The target is a NERD domain-containing protein from Candidatus Desantisbacteria.

Target sequence: MNDKIYYESNLCLDFTKSRLAKKVDKKGFGGLSSVDFIVETENKSIFIEVKNISSGEEEQQKEWINELSKPKQNPFLFKMGVKFKDTILKKWAMNEDYDKEIHYIVILKFDKFNVSQRYKLWKEFHSYLPLCLRTNPDFKRKVTLTRWKIYNVEEWNNDTYYRKFPIRVLGHV

Starting minibinder sequence: MRLFDFLRDSGDYFDQIDLLIEEAIRQGYTGEEIVSLLQEYFGIPEDEAIEIVLTFFEDNGYEELAEALREAVRRRR

Predicted complex (target, then binder):
Amino acid sequence: MNDKIYYESNLCLDFTKSRLAKKVDKKGFGGLSSVDFIVETENKSIFIEVKNISSGEEEQQKEWINELSKPKQNPFLFKMGVKFKDTILKKWAMNEDYDKEIHYIVILKFDKFNVSQRYKLWKEFHSYLPLCLRTNPDFKRKVTLTRWKIYNVEEWNNDTYYRKFPIRVLGHV
Amino acid sequence: MRLFDFLRDSGDYFDQIDLLIEEAIRQGYTGEEIVSLLQEYFGIPEDEAIEIVLTFFEDNGYEELAEALREAVRRRR
């Protein structure tokens, strides 16, 4: 089996062109969360969270619409921010390197949530992320988060940088 | 169109949308024309493109442009 090809629900994530790819281990100490995947290139770490809501139950999809649509104090974005911060905390605790430039991409596969809704969500995303860890000179340990996005699968596959790591939708066999 | 050639060198989908809107405003395009550009360059359906352009206008303090676009949309019923 290719150790850089991953399956998440009905998605196949192909990271074979990366230097390193891993699905982040969620077992361990309670109270810490994480993103789903970390993909390393020579000069970047790509943190990837996958939310495939379209593959879930219809009642659960309705609950997701309500959560994603909150205009302020968005609980989805809060959770995405916690996942990012906890991923860094886990790396720190395990004495792993996080010195590279970091991109954080949330892949939101949800057919009922259109591009304008993802755009609005993206415009608020920065306020839930610890951007000061890049810029504040008092912080000795830097976390260089430079790019954050909320993409569907097509937007990921069409991005000029990420399209070398294609995501394929399965389930029409 | 030559006036948006900078988009071909940008690798970021949402950043490309923002860059297109900013450049179109600088060149005097109306909200309706910007909606049409989003449809042409990104294949975004009209209603969704309207929402994106309104979001950009409101987030960046272009209130006169936002109101003009809202009124133009109302007239098109």

Every structure and every change in binding described here comes from computation, not from measurement.

## Trial 1: D12E and D18E

The binder's D12 forms salt bridges with the target's R147 and K149, while its D18 hydrogen-bonds to target Y119, rests against W122 and pairs with K123. What happens when D12E and D18E lengthen both acids?

Computed binding goes down, so the starting design remains the template, the design on which substitutions are made. The glutamates keep those salt bridges and the hydrogen bond, leaving no clear explanation in the contacts.

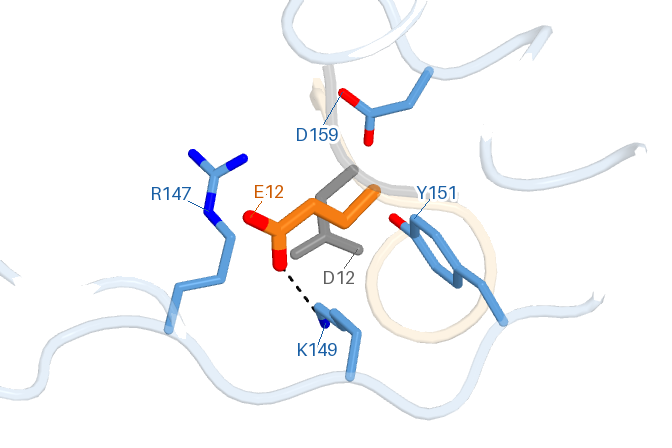
D12E beside target R147, K149, Y151 and D159, with the old side chain gray, the new one orange and target residues blue. Here and below, any dashes link polar atoms that lie close in one sampled model; only those that persist from model to model count as bonds in the text.

## Trial 2: D12F

Binder D12 sits in a loop, attracted to target R147 and K149 but also close to the negative D159. How does an uncharged ring, D12F, fare there?

Predicted binding is about the same, and the template stays. F12 gives up the salt bridges and lies against target W122, K149 and Y151. Nonpolar contact and relief from repulsion may offset the lost attraction.

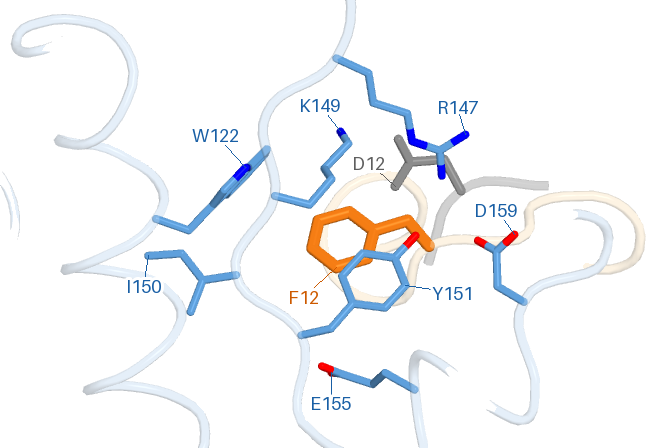
D12F among target W122, R147, K149, Y151 and D159.

## Trial 3: D12Y, Y13F and D18S

Next to the salt-bridging D12, binder Y13 touches target V115 and E155, and binder D18 engages Y119, W122 and K123. What do D12Y, Y13F and D18S do together?

They are predicted to destabilize the complex. Y12 hydrogen-bonds to the backbone of target I150 and F13 keeps the same neighbors, but S18 only grazes Y119. Losing the aspartate's interactions is a plausible cause, though it is not tested alone.

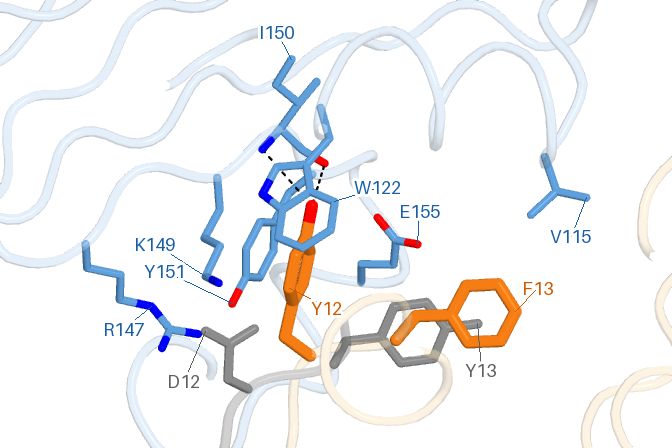
D12Y and Y13F with target V115, W122, K149, I150, Y151 and E155.

## Trial 4: E48D

In the binder's fourth helix, E48 lies against target N114 and V115 and hydrogen-bonds to the V115 backbone. Does shortening it with E48D matter?

Computed binding hardly moves, and the substitution is not kept. D48 hydrogen-bonds to target N114 and S116 instead, apparently an even trade.

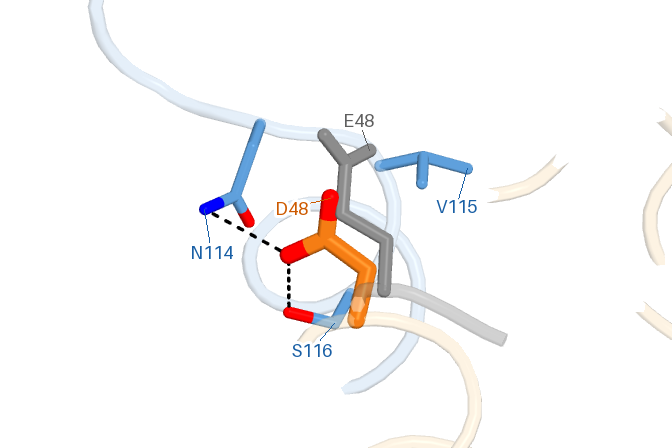
E48D next to target N114, V115 and S116.

## Trial 5: S10A and T55Q

Binder S10 brushes target T160, and binder T55, in the fourth helix, rests on Y119 and K120. What follows from S10A with T55Q?

The pair underperforms in silico. A10 has no lasting contact, Q55 keeps the threonine's partners, and binder D12 no longer lies against target R147. These modest shifts do not reveal which substitution is responsible.

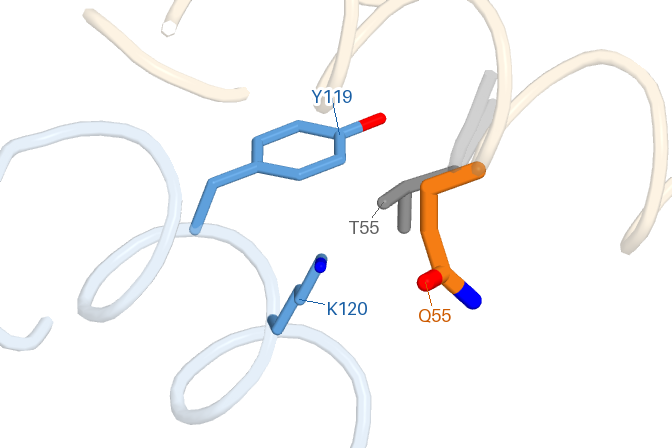
T55Q beside target Y119 and K120.

## Trial 6: F14I, E48Y and E51Q

F14, in the binder's second helix, nestles among target V115, R118, Y119 and W122. Binder E48 meets target N114 and V115, and binder E51 pairs with K120. How does the complex respond to F14I, E48Y and E51Q?

Computed binding falls steeply, and the binder can no longer be placed reliably. Removing a well-surrounded ring along with two acids may cost too much, but there are no trustworthy contacts to check.

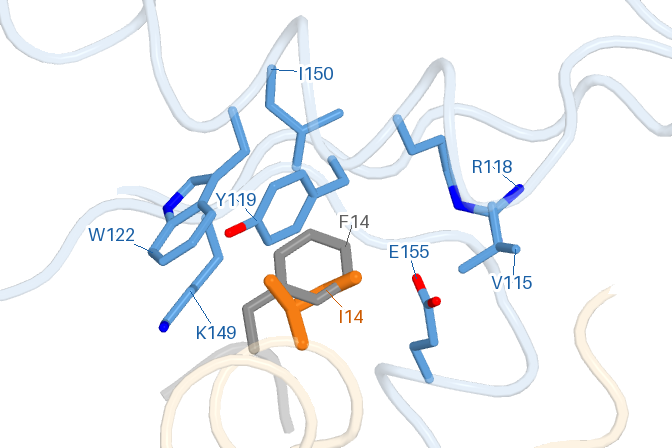
F14I among target V115, R118, Y119 and W122.

## Trial 7: G11D and I52H

The backbone of binder G11 hydrogen-bonds to target T160, while binder I52 sits against S116 and Y119. What comes of making both polar with G11D and I52H?

The combination is predicted to destabilize the complex severely, leaving its arrangement uncertain. Aspartate could restrict a loop that relies on glycine's flexibility, or histidine could fit poorly in a nonpolar contact.

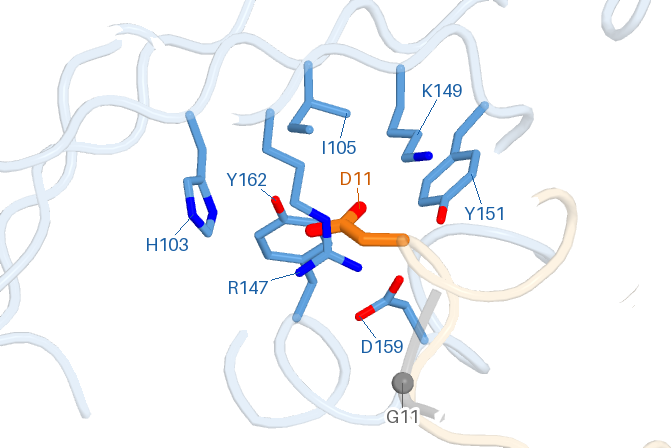
G11D, laid onto the earlier design's pose, near target R147, K149, Y151, D159 and Y162.

## Trial 8: Y13N, D18A and E51I

Binder Y13 touches target V115 and E155, and the binder's D18 and E51 pair with K123 and K120, respectively. What is the effect of Y13N, D18A and E51I?

This variant underperforms badly in silico, with no dependable bound structure. Neither alanine nor isoleucine can form a salt bridge to lysine, which may contribute, as may the change at position 13.

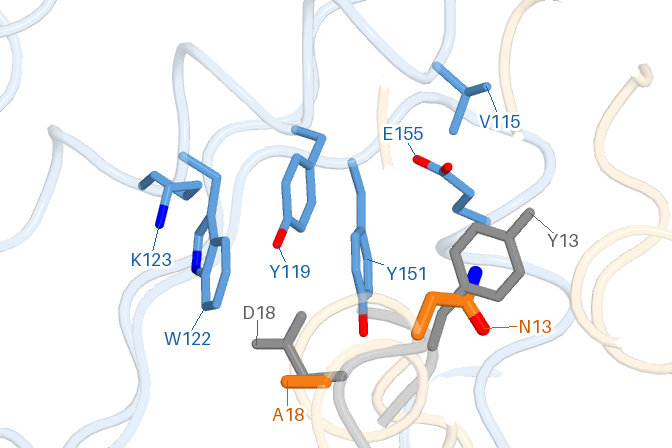
Y13N and D18A with target V115, Y119, W122, K123 and E155.

## Trial 9: D18Y

Binder D18 lies against two aromatic target residues, Y119 and W122, and pairs with K123. What if D18Y alone puts another ring there?

Computed binding drops sharply, and no reliable placement emerges. Here a single substitution is responsible. Tyrosine lacks the charge that complements K123 and is probably too bulky for the site.

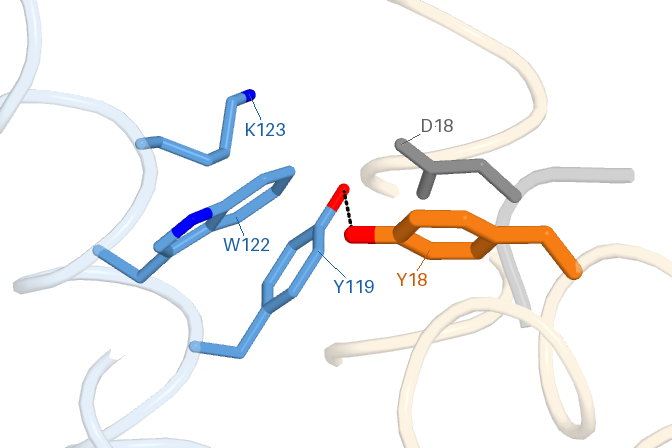
D18Y beside target Y119, W122 and K123.

## Trial 10: S10K, F14Q and E48A

Binder S10 skims target T160, binder F14 contacts V115, R118, Y119 and W122, and binder E48 bonds to the V115 backbone. Where do S10K, F14Q and E48A lead?

They lower predicted binding. K10 finds no stable partner, and A48 scarcely reaches the target. Q14 lies against target W122, K149 and Y151 and bonds to the I150 backbone, which may not make up for the missing ring.

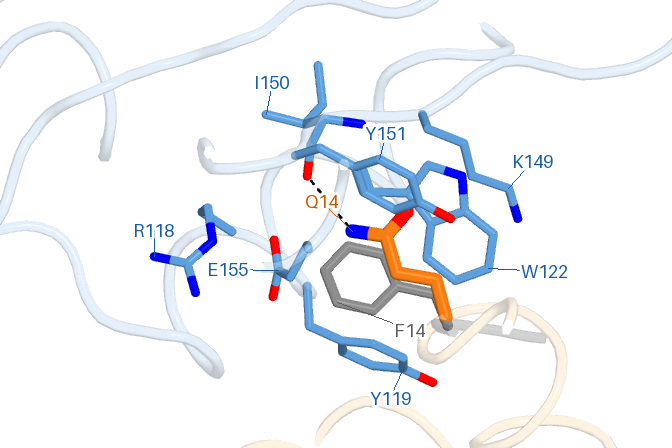
F14Q among target R118, Y119, W122, K149, I150 and Y151.

## Trial 11: D18Y and E48D

Binder D18 engages target Y119, W122 and K123, while binder E48 meets N114 and V115. How do D18Y and E48D behave in combination?

The complex is predicted to be far less stable, and its geometry is unresolved. Since E48D alone changes little and D18Y alone is very costly, the tyrosine is the likely cause.

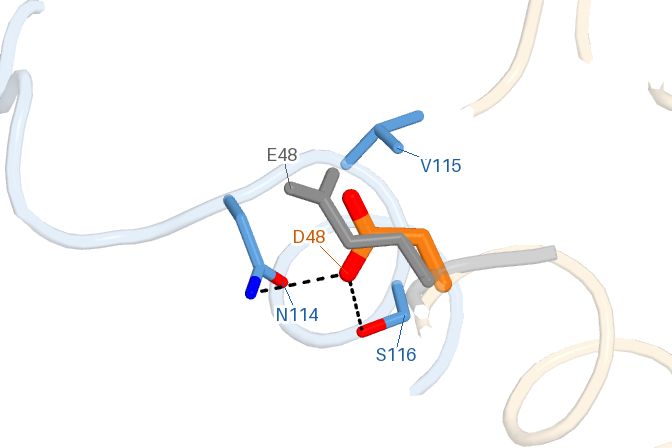
E48D with target N114, V115 and S116.

## Trial 12: Y13V

Y13, in the binder's second helix, spans target V115 and E155. What does the smaller, branched side chain of Y13V do?

It outperforms the starting design in silico, and this variant becomes the template. V13 touches only E155, while binder I17 now meets target Y119 and binder E48 shifts from V115 toward S116. Binder D12 also eases away from R147. A smaller residue may let the helices settle differently against the target.

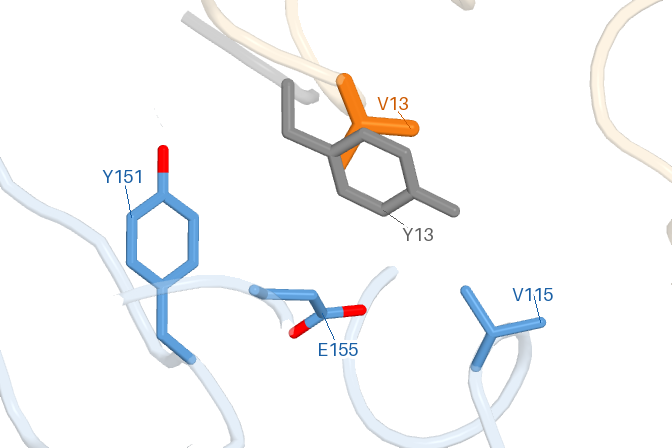
Y13V near target V115, Y151 and E155.

## Trial 13: F14Y and E48Q

In the new template, F14 contacts target R118, Y119 and W122, and binder E48 contacts N114 and S116. What happens when F14Y adds a hydroxyl and E48Q removes a charge?

Computed binding goes up, and both substitutions are carried forward. Y14 keeps the ring's partners, also reaches target V115, Y151 and E155, and hydrogen-bonds to R118 and E155. Q48 has unchanged neighbors. The new bonds suggest that tyrosine drives the gain, although neither substitution is tested alone.

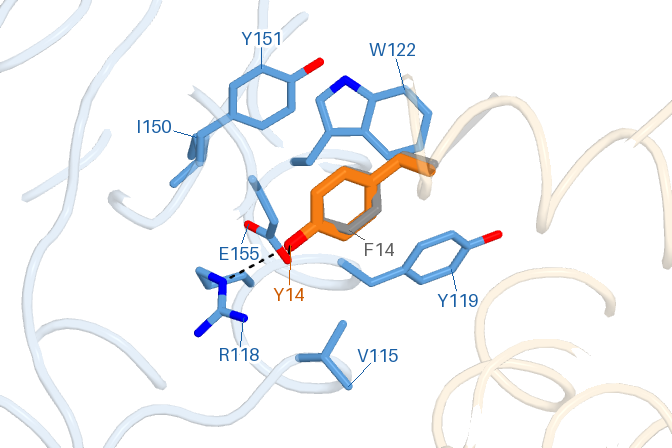
F14Y among target V115, R118, Y119, W122, Y151 and E155.

## Trial 14: D15F and I17V

On the binder's second helix, D15 forms a salt bridge with target K149, and I17 leans on target Y119. How do D15F and I17V compare with the template?

Together they are predicted to destabilize the complex. V17 still reaches Y119, but F15 makes only glancing contact with K149, and binder Y14 loses touch with V115. The missing salt bridge is a reasonable suspect.

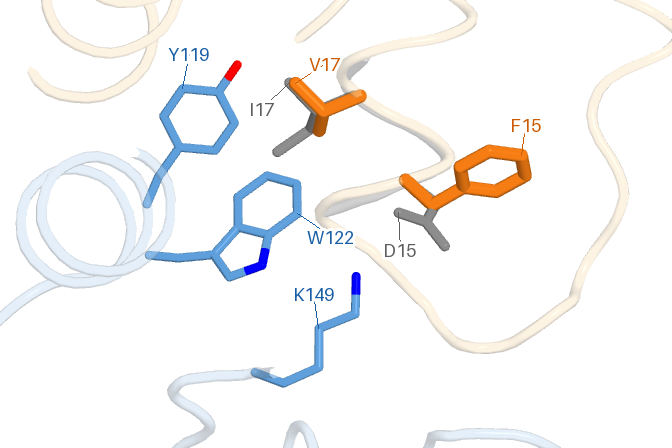
D15F and I17V beside target Y119, W122 and K149.

## Trial 15: V13S, D15E and D18Y

Binder V13 touches target E155, while the binder's D15 and D18 pair with K149 and K123. What do V13S, D15E and D18Y bring to this template?

Computed binding plunges, and no credible bound arrangement remains. This fits the other variants containing D18Y, so it says little about the serine or the glutamate.

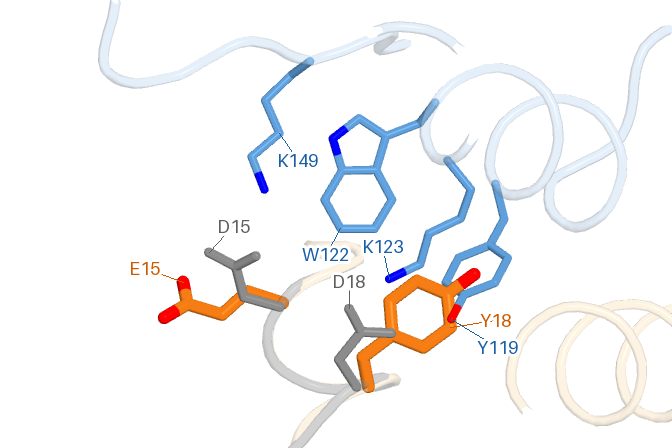
D18Y and D15E, laid onto the earlier design's pose, with target Y119, W122, K123 and K149.

## Trial 16: D12S, Q39M and N60K

Binder D12 now hydrogen-bonds to target Y151, still pairing with R147 and K149 near D159. The binder's Q39, in the third helix, and N60, in the fourth, have no regular target contact. What results from D12S, Q39M and N60K?

The trio is predicted to stabilize the complex and joins the template. S12 keeps the Y151 bond while shedding both the salt bridges and the repulsion from D159. Binder D59 gains a salt bridge with target K123, although K60 brings a like charge near that same lysine. M39 stays off the interface, and Y14 loses its V115 contact. A better balance of charges may explain the gain, but no one substitution can take the credit.

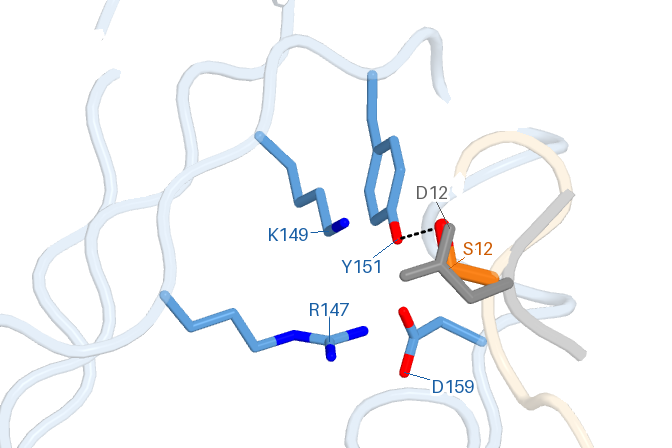
D12S beside target R147, K149, Y151 and D159.

## What this target wants from a binder

The best design combines D12S, Y13V, F14Y, Q39M, E48Q and N60K, and it far outperforms the start in silico.

Final sequence: MRLFDFLRDSGSVYDQIDLLIEEAIRQGYTGEEIVSLLMEYFGIPEDQAIEIVLTFFEDKGYEELAEALREAVRRRR

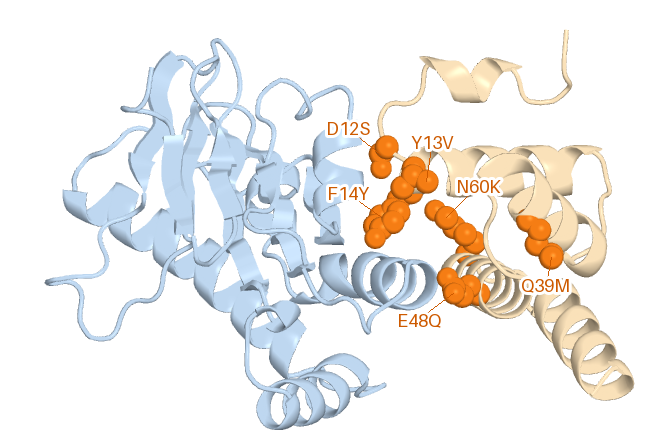
The whole final complex, with the target pale blue, the binder pale orange and side chains that differ from the start as orange spheres.

The predictions favor an aromatic residue at binder position 14, particularly a tyrosine that lies against target Y119 and W122 while hydrogen-bonding to R118 and E155. They also favor short acids nearby: binder D15 for target R147 and K149, and binder D18 for Y119 and K123. Valine does better than tyrosine at position 13. Position 12 need not be charged, and the best design uses serine there to bond to target Y151.

Around this center, the favored binder keeps G11 for its backbone bond to target T160, and I17, I52 and T55 against target Y119. Its D59 pairs with K123, and position 48 accepts glutamate, aspartate or, alongside F14Y, glutamine.

The clearest thing to avoid is tyrosine at binder position 18. Variants that remove the ring at 14, replace the aspartate at 15 or 18, or make 11 and 52 polar also lose predicted binding, though that evidence comes from combined substitutions.